Scientist: The target is a PadR family transcriptional regulator from Bacillota, or possibly one domain of it: MGLFEIDTRVLELCVLIAIDKEDTYGYKLTQELSDEFNISESTVYPVLRRLQKSNYLATYNKSINGRSRRYYTLTDDGKKELEKQLESWSKYKNTVDDFILKSKEGRDD

The starting design is a 67-residue minibinder: GMSPAESRYAQYLFNRFVRRQKRRAREAGETSPAALERLDAIPDEAFDIFMDEDLPALRRFIRRYDQ

Structure prediction before any mutation:
Amino acid sequence: MGLFEIDTRVLELCVLIAIDKEDTYGYKLTQELSDEFNISESTVYPVLRRLQKSNYLATYNKSINGRSRRYYTLTDDGKKELEKQLESWSKYKNTVDDFILKSKEGRDD
Amino acid sequence: GMSPAESRYAQYLFNRFVRRQKRRAREAGETSPAALERLDAIPDEAFDIFMDEDLPALRRFIRRYDQ
């Protein structure tokens, strides 16, 4: 594993992004994020449950090839929360990146 | 709903169940129809029960597939 493990709140943002991009069933999403970030599925499950309990996600049944799956989609509140979290992430990322860049510009090699 | 302790226990049971299904899929040859069921459909159904916070139902579901 790398030095940086994904923060739970950043993972929450990633879940919202993934579902906003495409509705999907829960286990598929869990596998995709686990592979993307090289983390255990057990790290993803509580995040998905918390988002559902916060009413940021809704579910519906979709039948594909005779198999019914429970799909997740963003509620209106979920879409608003996604926008809020994207703004927060951008501000945080830019602040950190700017601080790092300034340190590199002043460093002697 | 579940208490915090019940929630942690349910997550433990679910995580253990998924690991077991992955092991059995490897043993069955991971491209077989049975392995594909164990890697996707069965864990997804267990996941839905876990998300419903129905610990008795989760235990019953797991027992169907445990040997």

How does it sit?

Colleague: All the structures and outcomes here are computed, not measured. The binder's first helix lies along the target's Y27, E41, S42 and Y45. Its second helix sets F47, F50 and M51 against the target's surface around Y45, L48 and R49, while its acidic side chains face the target's R67, R69 and R70.

Scientist: Binder M2, in a loop, only grazes target R49. What does M2D do?

Colleague: The predicted effect is strongly negative. The aspartate forms a salt bridge with R49, so the contacts don't explain the loss.

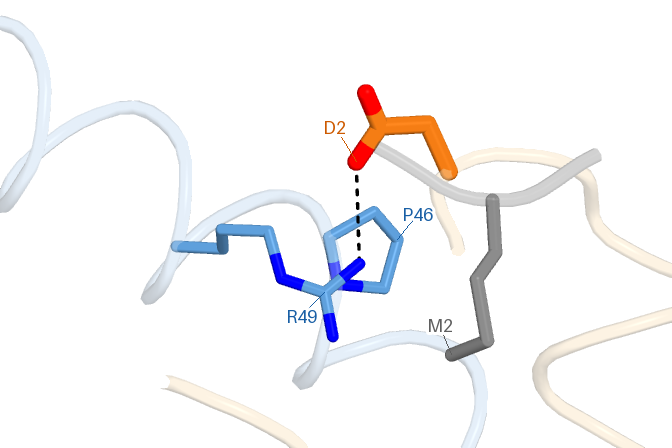
M2D near target P46 and R49, with the old side chain gray, the new one orange and target residues blue. Each close-up shows one of several predicted models, with close polar atoms joined by dashes; the text goes by what most predictions agree on, which may be fewer bonds.

Scientist: Binder D44 rests against target Y25 and Y27, hydrogen-bonds to Y27's backbone and pairs with R69. What about D44I?

Colleague: It is less likely to bind, by the model. Isoleucine touches the same residues but can make neither polar bond. Binder E37 picks up R69, but binder D40 loses both Y25 and R69, suggesting that the two aspartates work together.

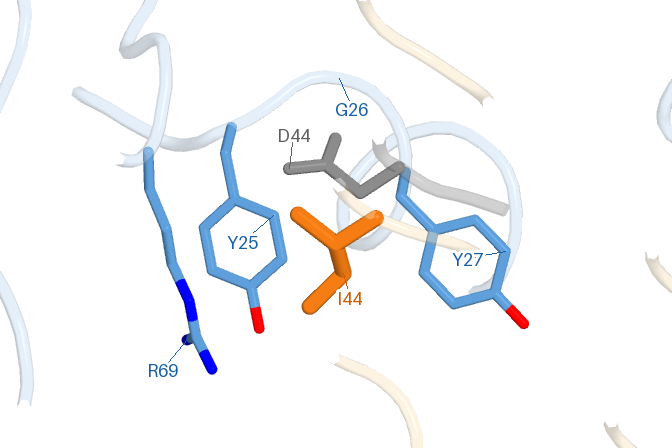
D44I with target Y25, G26, Y27 and R69.

Scientist: Binder D40 lies against target Y25, hydrogen-bonds to it and forms a salt bridge with R69. And D40Y?

Colleague: The predicted effect is negative. Tyrosine gives up those contacts and merely brushes target Y27, while binder D44 loses its backbone hydrogen bond. Other contacts rearrange, apparently without compensating.

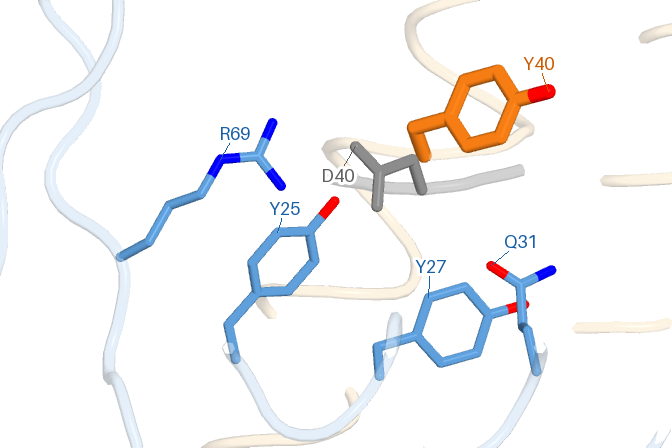
D40Y with target Y25, Y27, Q31 and R69.

Scientist: How does D44Y fare, replacing the aspartate that bonds to target Y27 and R69?

Colleague: That variant is much less likely to bind, by the model. The ring touches target Y25, Y27 and R69, but the polar bonds vanish, binder D40 leaves Y25 and binder V18 leaves Y27. Bulk seems a poor substitute for the carboxylate.

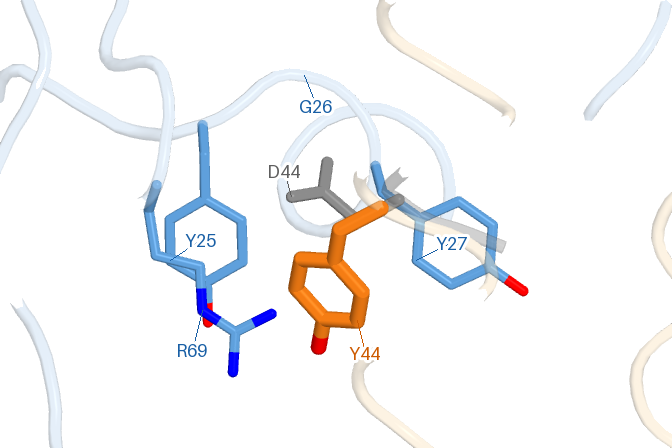
D44Y with target Y25, G26, Y27 and R69.

Scientist: And D44P, at that same contact with target Y25, Y27 and R69?

Colleague: It has a large negative predicted effect. The binder shifts, leaving proline against target R67 and R69, and binder D40 and A41 lose contacts. Proline lacks the charge and may also distort the helix.

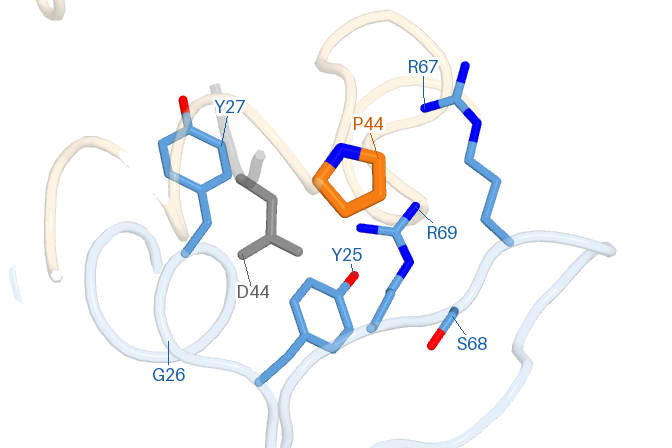
D44P with target Y25, Y27, R67 and R69.

Scientist: What if D40M replaces the aspartate that holds target Y25 and R69?

Colleague: By the model, binding becomes less likely. Methionine spreads over target Y25, Y27 and Q31 without the hydrogen bond or salt bridge, and binder F50's backbone lets go of target R49. Nonpolar contact probably cannot repay those bonds.

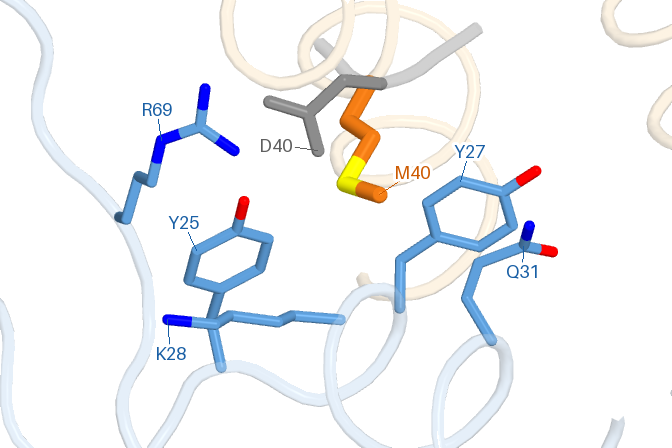
D40M with target Y25, Y27, Q31 and R69.

Scientist: Binder K22, on the first helix, forms a salt bridge with target E41. What happens with K22F?

Colleague: The predicted effect is negative. Phenylalanine lies against target Y27 and E41, and binder F50's backbone bond to target R49 disappears. A nonpolar ring is plausibly a poorer neighbor for glutamate than lysine is.

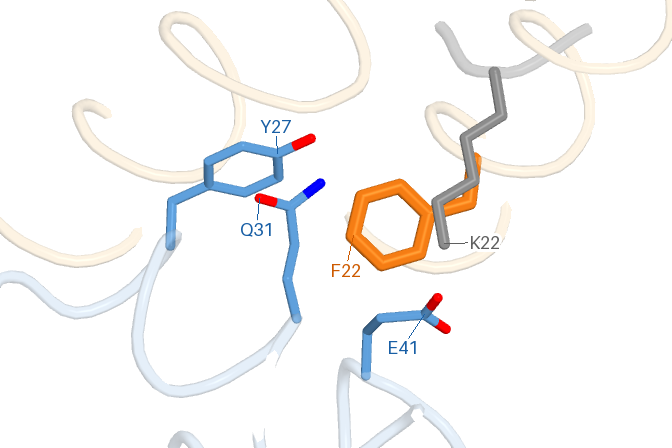
K22F with target Y27, Q31 and E41.

Scientist: Binder P43 sits against target Y27. What about P43A?

Colleague: The predicted effect is positive, making this the current lead. Alanine keeps the Y27 contact, binder D44 settles against target R69, and binder E37 pairs with that arginine, although K22's salt bridge drops out. Alanine suits a helix better than proline, which may help seat the nearby acids.

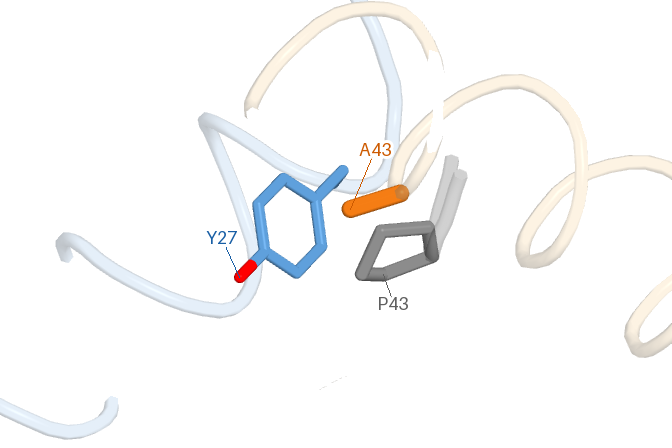
P43A beside target Y27.

Scientist: In that lead, binder D44 still bonds to target Y27's backbone and R69. How does D44E compare?

Colleague: The model makes it far less likely to bind. Glutamate forms salt bridges with target R67 and R69 and hydrogen-bonds to Y25. However, it misses Y27's backbone, and binder D40 loses both tyrosines. Every replacement here sacrifices that backbone bond and D40's hold on Y25, so aspartate's short reach appears to matter alongside its charge.

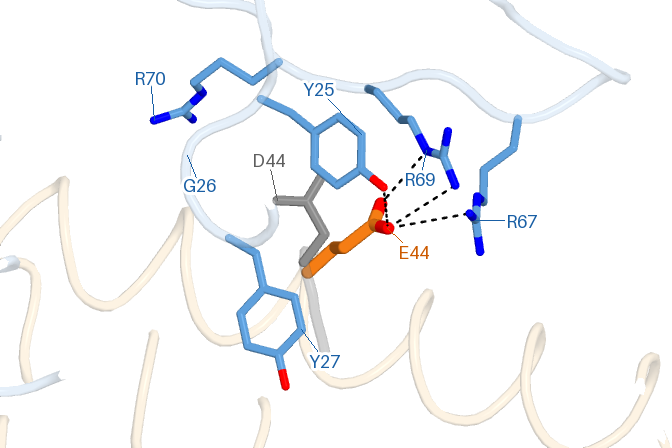
D44E with target Y25, Y27, R67 and R69.

Scientist: Binder F50 leans on target Y45, and its backbone hydrogen-bonds to R49. What does F50L do?

Colleague: This variant is more likely to bind, by the model, and becomes the current lead, carrying P43A forward. Leucine keeps Y45 but not the R49 bond. Binder F14 moves from Y45 to target E41 and S42, and binder N15 trades Y45 for S42's backbone. The smaller side chain may let the first helix settle better.

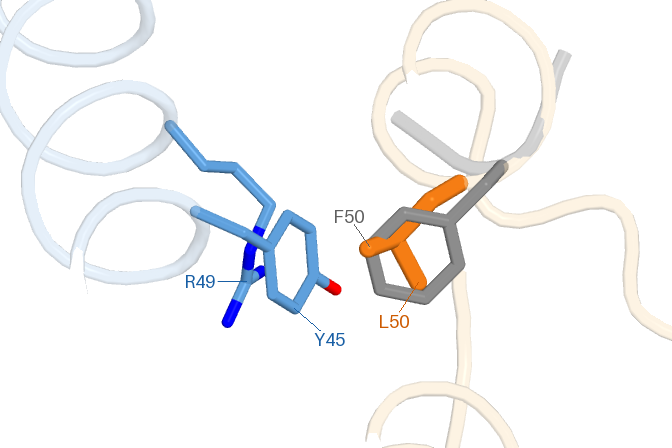
F50L with target Y45 and R49.

Scientist: Binder E37 now just skims target N65 and R69. And E37Q?

Colleague: The predicted effect is neutral, so the current lead stays. Glutamine makes the same faint contacts, suggesting that this charge contributes little.

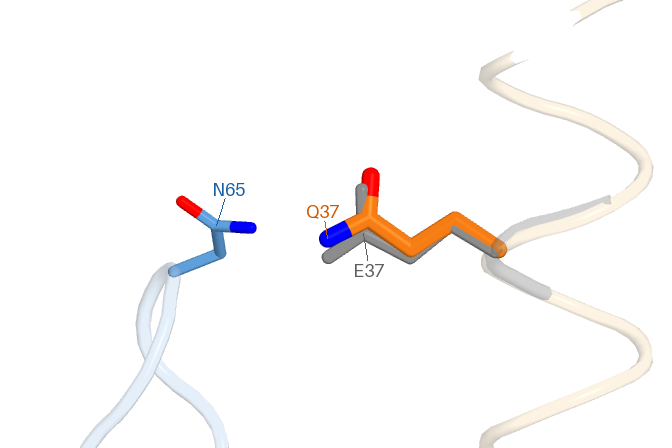
E37Q near target N65.

Scientist: Binder E53, in a loop, now hydrogen-bonds to target Y45 and lies along R49, forming a salt bridge. What about E53W?

Colleague: The prediction is for a negative effect. Tryptophan keeps the Y45 bond and the R49 contact, and binder M51's backbone gains a bond to R49. The missing salt bridge is the likeliest cost.

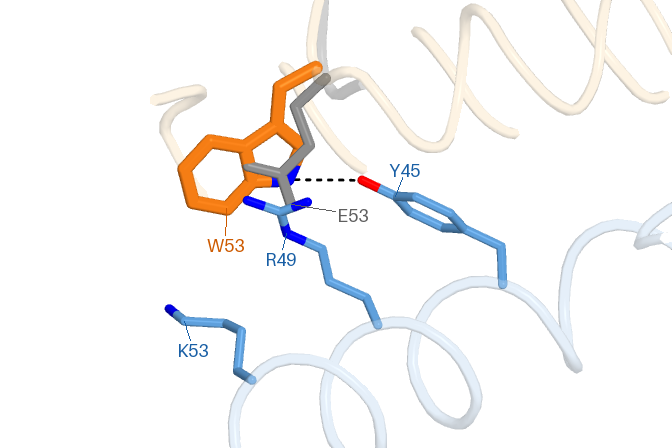
E53W with target Y45, R49 and K53.

Scientist: Binder D40 still holds target Y25 and R69. How does D40Y fare on the current lead?

Colleague: Here too it is less likely to bind, by the model. Tyrosine meets target Y27 and Q31 instead, and binder D44 also loses R69. Binder Q11 and K22 gain hydrogen bonds, which apparently don't make up for abandoning that arginine.

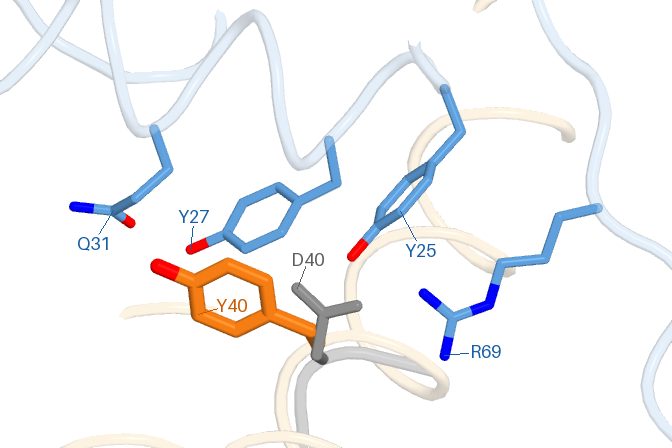
D40Y on the P43A+F50L design, with target Y25, Y27, Q31 and R69.

Scientist: Binder M51 nestles among target Y45, L48, R49 and Y72. What happens with M51I?

Colleague: It is about as likely to bind, by the model, and isn't kept. Isoleucine retains Y45 and L48, loses Y72 and meets R49 through a backbone hydrogen bond. Binder S7 and Q11 gain hydrogen bonds, so gains and losses may cancel.

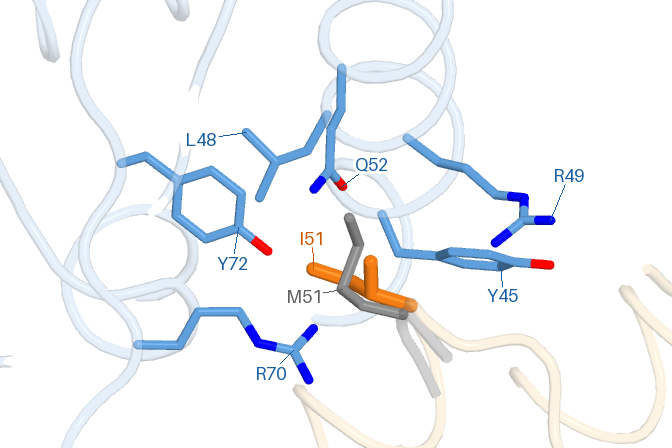
M51I with target Y45, L48, R49 and Y72.

Scientist: Binder V18 rests on target Y27. And V18A?

Colleague: The predicted effect is negligible, and valine stays. Alanine hardly reaches target Y27 and E41, so valine's contact probably carries little weight.

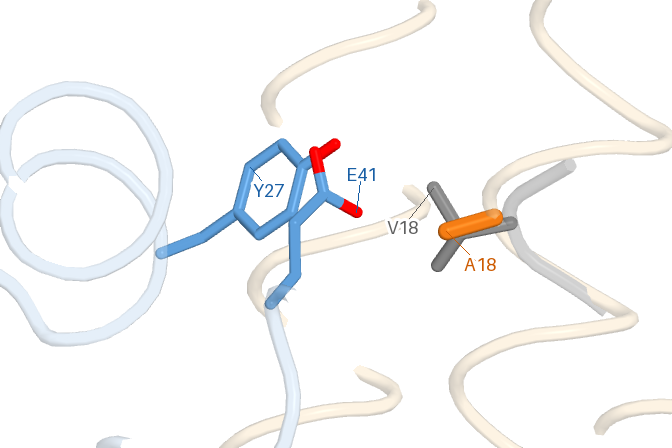
V18A with target Y27 and E41.

Scientist: What about D40L, in place of the aspartate bonded to target Y25 and R69?

Colleague: Its predicted effect is negative. Leucine contacts only target Y27, and binder D44 loses R69. Like tyrosine and methionine, it forfeits the Y25 hydrogen bond and the salt bridge, their probable shared weakness.

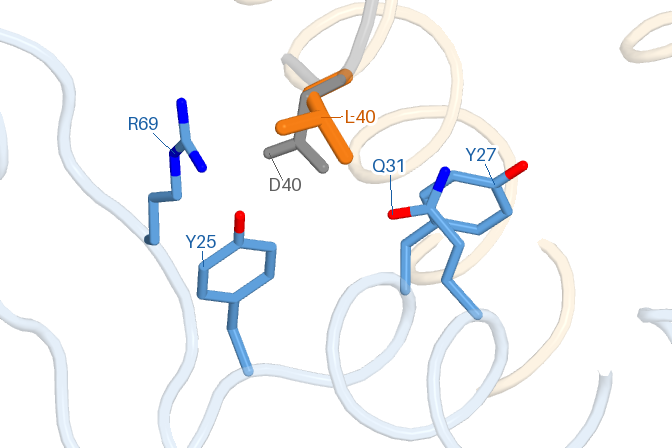
D40L with target Y25, Y27, Q31 and R69.

Scientist: Binder D48 lies against target R70. What does D48N do?

Colleague: The likelihood of binding is essentially unchanged, by the model, so the current lead stands. Asparagine makes the same contact, perhaps needing no charge because binder D52 supplies the salt bridge to R70.

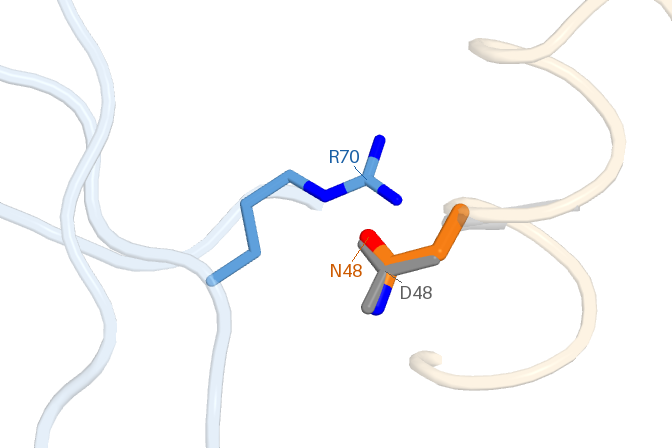
D48N beside target R70.

Scientist: Which design is best overall?

Colleague: P43A+F50L, which has a confidently predicted interface and is much more likely to bind than the start, by the model: GMSPAESRYAQYLFNRFVRRQKRRAREAGETSPAALERLDAIADEAFDILMDEDLPALRRFIRRYDQ

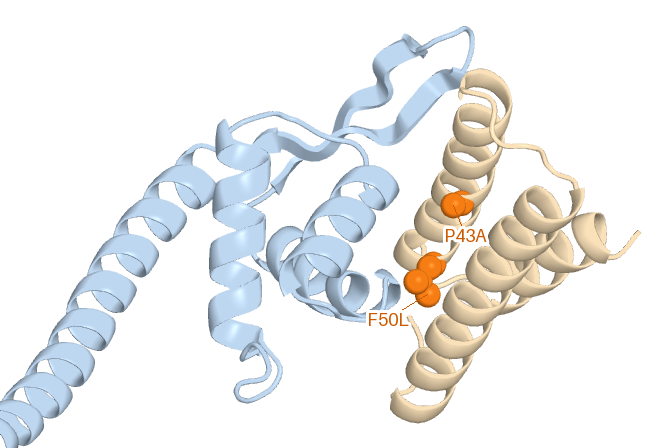
The final complex, with the target pale blue, the binder pale orange and the P43A+F50L side chains as orange spheres.

Scientist: So what does this target want from a binder?

Colleague: The predictions favor aspartates at binder positions 40 and 44, sharing target R69 and hydrogen-bonding to Y25 and the Y27 backbone, respectively. They also favor binder K22 opposite target E41, and binder E53 opposite target R49.

Around these charges, they prefer alanine to proline at binder position 43, against target Y27, and leucine to phenylalanine at 50, against target Y45. Binder F14, N15, F47 and D52 also line the modelled interface, though no variant tests them. Binder positions 18, 37, 48 and 51 tolerate the conservative mutations tried.

The predictions argue against swapping the charges at 22, 40, 44 or 53 for hydrophobic or aromatic side chains, against proline or even glutamate at 44, and against aspartate at 2. A new salt bridge or a broader contact does not by itself improve predicted binding, especially when it displaces a neighbor's bonds.